# A minibinder against a TetR-type protein

The target is an HTH TetR-type domain-containing protein from Bacteroidia. The site is a largely helical surface toward its C-terminus, where hydrophobic side chains lie among polar and charged ones.

Target sequence: MKIGDENIEKIILESAKDLLFRYGVKGWNMDNLARESGMSKRTLYKIIGNKEDLLYKCHSDGLDKNTLLIKKYFKQDKDYCILLDGLSEEILKGIDEFIVASSKTIKTEYPRIEKMIKEKLKIHTKLYIDFYEKGKSQGFLKDNINSNIINNIMITLMKYNLFESKDKSAFESTIKEELDFLFMVIRK

Starting binder, 65 residues: MPRISPEAAKRTLKRLWRLYSDPDIAKFFFGDDDDLRRSLLFIARLRAEEYYGADLDDVLREIYR

Computed backbone of the complex, before any changes:
Amino acid sequence: MKIGDENIEKIILESAKDLLFRYGVKGWNMDNLARESGMSKRTLYKIIGNKEDLLYKCHSDGLDKNTLLIKKYFKQDKDYCILLDGLSEEILKGIDEFIVASSKTIKTEYPRIEKMIKEKLKIHTKLYIDFYEKGKSQGFLKDNINSNIINNIMITLMKYNLFESKDKSAFESTIKEELDFLFMVIRK
Amino acid sequence: MPRISPEAAKRTLKRLWRLYSDPDIAKFFFGDDDDLRRSLLFIARLRAEEYYGADLDDVLREIYR
């Protein structure tokens, strides 16, 4: 893909994220996106593909960005407990409004995208496991807690709240409380 | 330090207990029975040791009823 195509792709993706945020997955089609982005449908299909390909790209890029953000967060030269204190807020920063608006439909109707999400979450899982093991080795977390179980509980709470929440505000208030609890109870 | 109230802690524990103890809900969201069992034991320990003062044996009996 040429550099000019990357700029066009960015415009298309930002327009699609706006439609996803405002109308969810089912509330728009490629004609709506063409009007919103100022592109012809021919250009949309050439650069991106069909609507499922577009949804795939939006979610794939969002997960890649989230992975980079959390990796950078864990690399900071800060005390472990300071990182743990801010972790629930950092997790929330990684969840765009379009993800909350689309999550239920993606899980129920788009198995190819759901499979991609599962695969990318394996990378996420390793980052969190390493962080919890670091906390144990430094004496900040309880020694008798399985890091995979901690991560499983975190992912469970995230998935359930993404599936059930009406909007980002409802999602944020509930999940922050639950993550703060999780990160409190694992401390030594 | 922690900024969560005891009431918020109890709500979170009840939510986790329900999600993991109902096999239909757990299977729908998580899919792995081994992860379910291990997560239930961790939640039971948290409940018994840290937040409800319940005897661990009593909590485990309730889970495996």

All structures here are computed rather than measured, as is every judgment that an edit strengthens, weakens or preserves binding. Each step edits the baseline, the best design so far. Residues numbered up to 65 are the binder's, and all higher numbers are the target's.

## Helices 1 and 3 around target F181

Step 1 changes I to V at position 4 and R to Y at position 47. Predicted affinity improves greatly over the starting design. In the N-terminal loop, V4 rests on target F181 and M184, just as isoleucine does. On helix 3, R47 has no steady partner, whereas Y47 lies against F181, L182 and V185 and hydrogen-bonds to the L182 backbone. An aromatic ring plausibly suits this hydrophobic patch better than a charge, though the step does not separate the edits. Both are carried forward.

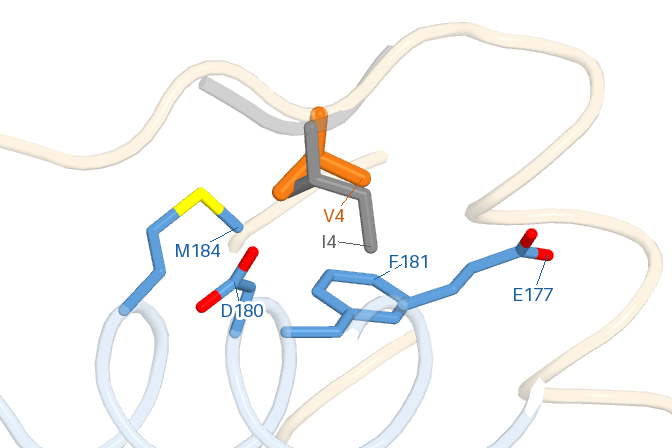
I to V at position 4, with the old side chain gray, the new one orange, and target E177, D180, F181 and M184 blue. Each close-up shows one of several predicted models, with close polar atoms joined by dashes; the text counts only contacts that most of the models share.

Step 2 changes A to L at position 44. According to the prediction, this variant binds better than the baseline. Alanine makes no lasting contact from helix 3, but leucine reaches target F181, probably covering more of its ring. Binder L16 also settles against F181, while V4 loses its contacts. The edit stays.

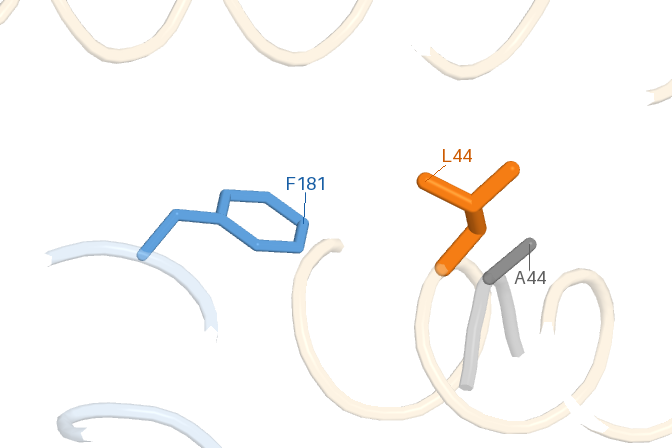
A to L at position 44, with target F181.

Step 3 changes L to F at position 16. Modelled affinity is reduced. Both side chains touch target L157, E178 and F181 from helix 1, so the contacts do not explain the loss, although the rigid ring may fit less comfortably. Leucine remains.

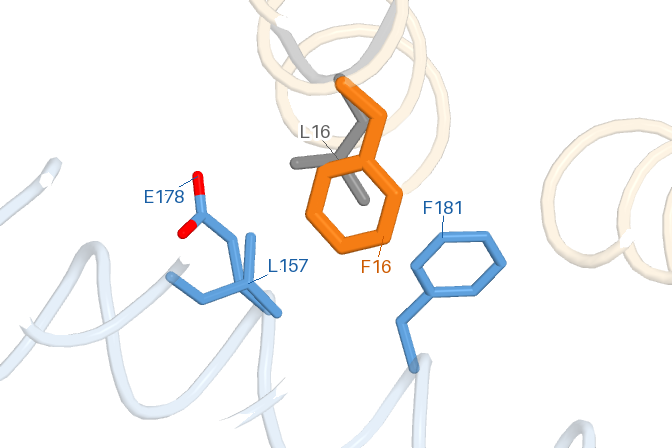
L to F at position 16, with target L157, E178 and F181.

## Helix 2, the N-terminal loop and helix 3

Step 4 tests F to V at position 30, which is predicted to help binding. F30, on helix 2, leans on target T156, while valine has no steady contact. Elsewhere, binder V4 returns to F181 and M184, A9 meets F181, and L16 leaves E178 and F181. Removing the ring may let the binder seat itself better. V30 joins the baseline.

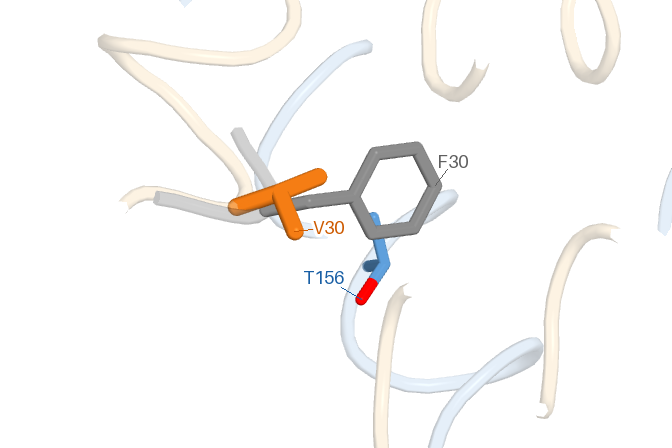
F to V at position 30, with target T156.

Step 5 changes M to H at position 1. Bearing this substitution, the binder is expected to bind about as strongly as before. Histidine keeps the contact with target M184 and gives up R187, which seems to matter little. The baseline keeps methionine.

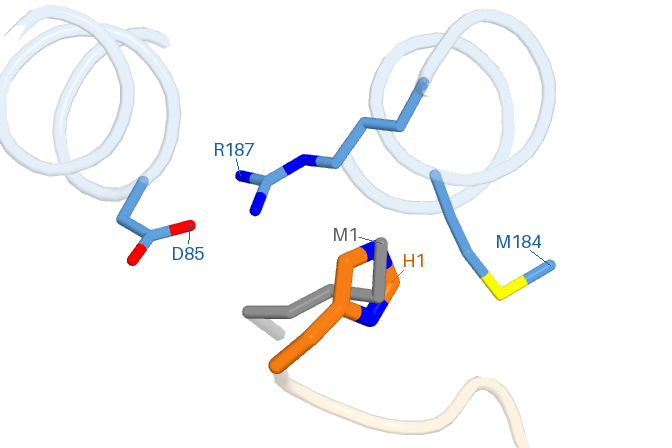
M to H at position 1, with target D85, M184 and R187.

Step 6 changes P to Q at position 2 and L to P at position 40. Computed affinity falls far below the baseline. P2 only grazes target D85, M184 and R187, and glutamine finds no stable partner. L40 sits against I153, a contact proline loses, and the hydrogen bond from binder S39 to target N152 also disappears. Proline lacks a backbone NH and may distort helix 3, making it the likelier cause. Neither edit is kept.

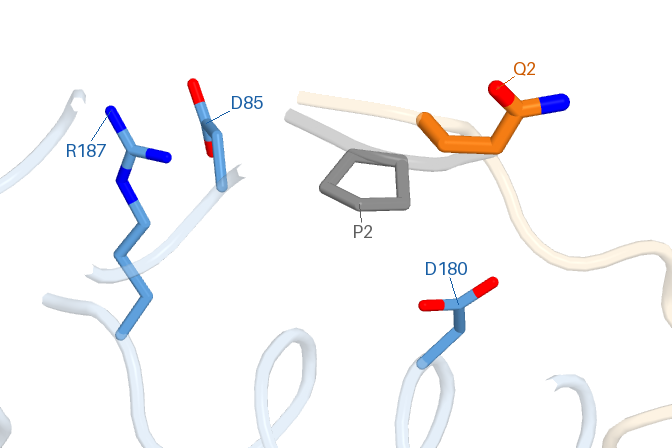
P to Q at position 2, with target D85, D180 and R187.

Step 7 changes A to L at position 8 and Y to R at position 47. The prediction has this variant binding far worse. L8 touches target E177, as alanine does. R47, however, gives up tyrosine's packing and backbone hydrogen bond, and brings a positive charge close to target K142. Together with step 1, this points to position 47, although neither step isolates it. Both edits are dropped.

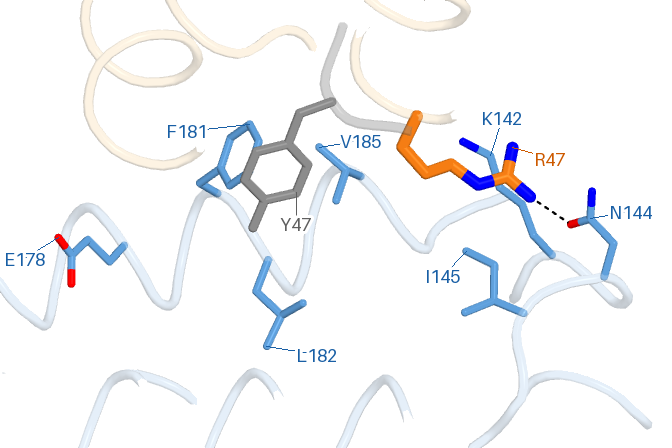
Y to R at position 47, with target K142, N144, I145, E178, F181, L182 and V185.

Step 8 changes F to H at position 28 and F to Q at position 42. Predicted affinity is sharply reduced. F28 lies against target K107 and F163, whereas histidine merely brushes K107. F42 covers I145 and I149, which glutamine exchanges for a hydrogen bond to the N144 backbone. The new bond probably cannot repay the lost hydrophobic burial, but each edit's share is unknown. Both phenylalanines remain.

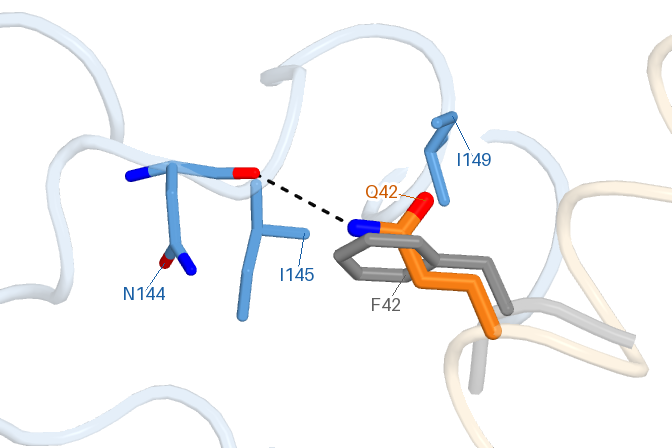
F to Q at position 42, with target N144, I145 and I149.

Step 9 tests M to V at position 1 and P to R at position 2, which together neither help nor hurt modelled binding appreciably. Valine still touches target M184 but not R187, and arginine holds no steady contact. The tip of the loop appears tolerant, and the baseline stands.

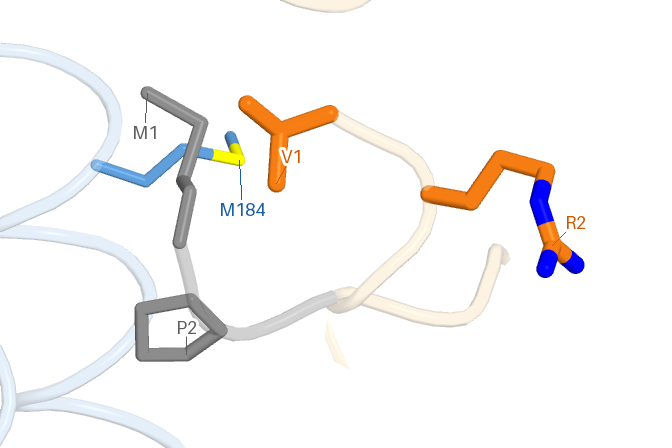
M to V at position 1 and P to R at position 2, with target M184 and the old binder laid onto the new pose.

Step 10 changes L to H at position 40. With this substitution, the binder is predicted to bind much less strongly. Histidine still meets target I153 and adds T156, but the S39 hydrogen bond to N152 breaks and binder I43 leaves L182. As with proline, replacing this leucine seems to disturb how helix 3 lies on the target. L40 is retained.

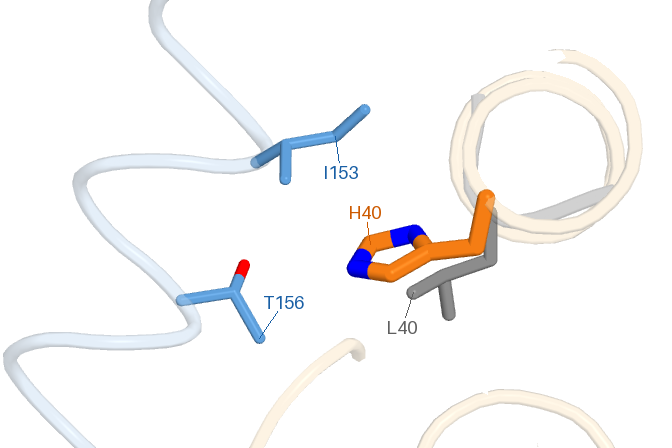
L to H at position 40, with target I153 and T156.

## The center and edges of the site

Step 11 changes T to S at position 12 and I to L at position 25. Computed affinity improves over the baseline. The partners are the same: target E178 and F181 for position 12, and Y160 for position 25. Nearby, binder R15 gains a salt bridge to E164 and R18 a hydrogen bond to Y160, while Y47 loses its backbone hydrogen bond. Shedding β-branched side chains may ease the fit of helices 1 and 2, though neither edit can be credited alone. Both are carried forward.

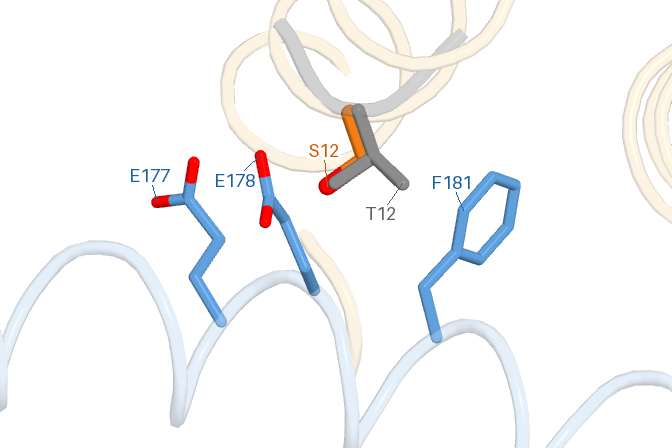
T to S at position 12, with target E177, E178 and F181.

Step 12 changes L to T at position 46. According to the prediction, this variant binds far worse. Threonine touches target K142 and V185, as leucine does, so the local contacts leave the loss unexplained. Being shorter, more polar and less favorable in a helix, it may cover V185 poorly. Leucine stays.

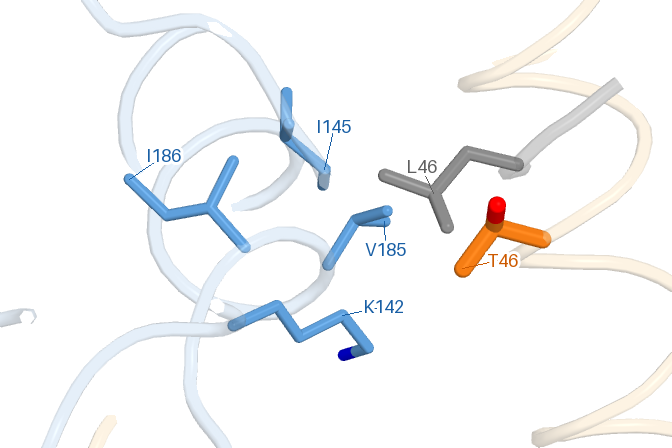
L to T at position 46, with target K142, I145, V185 and I186.

Step 13 changes P to K at position 2. Expected affinity is essentially unchanged. Proline now rests on target D85 and D180, while lysine leaves them and approaches the like charge of K176. That this costs so little again suggests a peripheral position. The edit is not adopted.

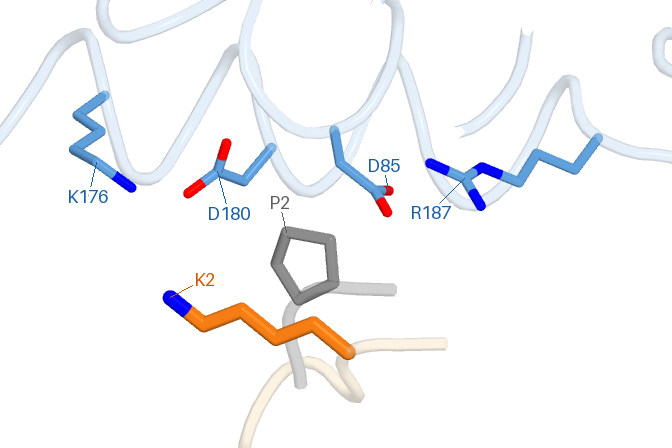
P to K at position 2, with target D85, K176, D180 and R187.

Step 14 tests S to L at position 12, which hurts predicted binding severely. Leucine meets the same target residues, E178 and F181, but the binder's N-terminal loop loses contacts with D180, M184 and R187. Since serine and threonine are both accommodated, the space is probably too tight for leucine. S12 remains.

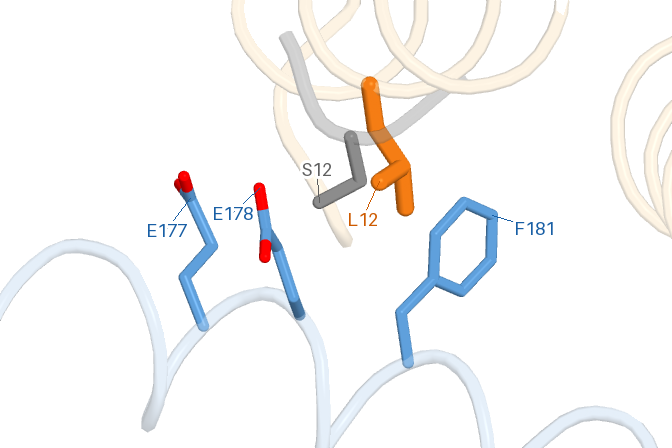
S to L at position 12, with target E177, E178 and F181.

## The surface around target Y160

Step 15 changes R to L at position 15 and L to F at position 40. Bearing both, the binder is modelled to bind less strongly. R15 hydrogen-bonds to target N161 and forms salt bridges with E164 and E178, whereas leucine can only pack against L157, Y160 and E178. F40 touches I153 and T156, as histidine does in step 10. Either the lost polar bonds or the added bulk could be responsible. Neither edit is kept.

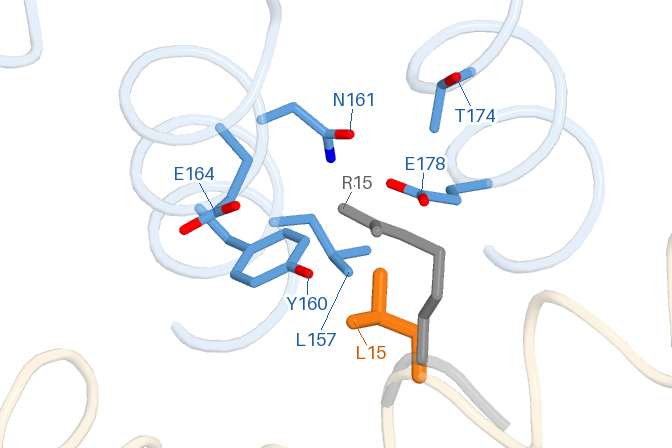
R to L at position 15, with target L157, Y160, N161, E164, T174 and E178.

Step 16 changes F to Y at position 29 and Y to L at position 51. Predicted affinity is roughly retained. Y29 keeps target K159, Y160 and F163, loses K107 and hydrogen-bonds to E164, whose salt bridge with binder R15 disappears. L51 keeps F181 but loses M184. The gains and losses may offset each other, and the baseline stands.

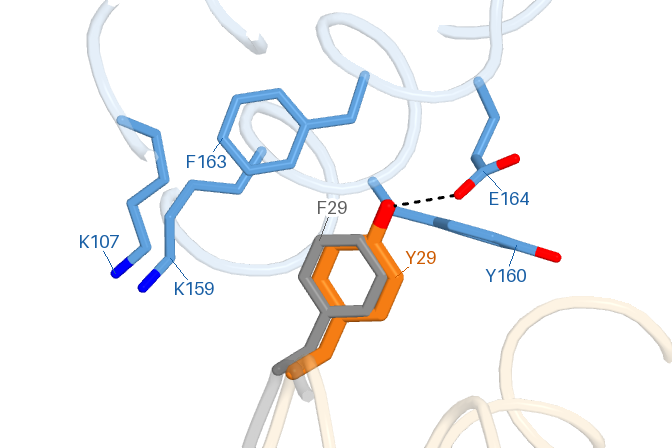
F to Y at position 29, with target K107, K159, Y160, F163 and E164.

Step 17 changes R to K at position 15. The prediction has this variant binding about as well as the baseline. Lysine preserves the hydrogen bond to target N161 and the salt bridge to E178, though not the one to E164. The first two, both absent with leucine, therefore look more important. Arginine is retained.

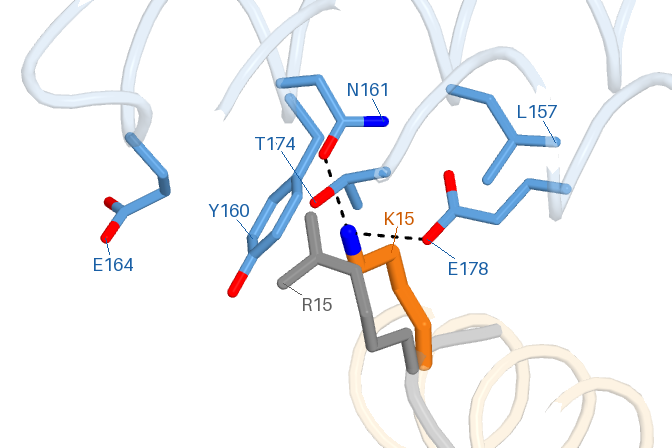
R to K at position 15, with target L157, Y160, N161, E164, T174 and E178.

## The whole interface

The best design is the one from step 11, carrying V4, S12, L25, V30, L44 and Y47. It is predicted to bind far better than the start, with a confidently modelled interface, although L44 no longer shows a steady target contact.

Final binder: MPRVSPEAAKRSLKRLWRLYSDPDLAKFFVGDDDDLRRSLLFILRLYAEEYYGADLDDVLREIYR

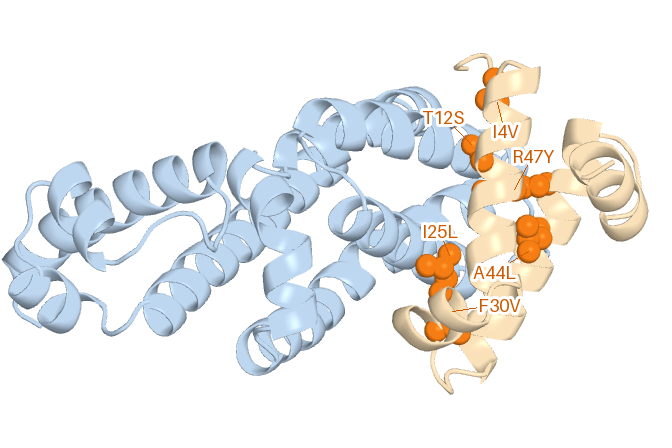
The whole final complex, with the target pale blue, the binder pale orange, and side chains that differ from the start as orange spheres.

## What the target wants from a binder

The predictions favor hydrophobic cover along helix 3: tyrosine at 47 over target F181, L182 and V185, leucine at 46 on V185, leucine at 40 on I153, and probably phenylalanine at 42 on I145 and I149. The hydrogen bond from binder S39 to target N152 looks worth protecting, as it vanishes in several of the weakest modelled binders.

On helix 1, they favor a small residue at 12, leucine over phenylalanine at 16, and arginine or lysine at 15 facing N161 and E178. On helix 2, the favored designs keep aromatic rings at 28 and 29 beside F163, with valine rather than phenylalanine at 30. Positions 1 and 2 appear permissive.

The predictions argue against bulk at 12, proline or rings at 40, a positive charge at 47 near K142, and polar replacements for the side chains that cover hydrophobic patches.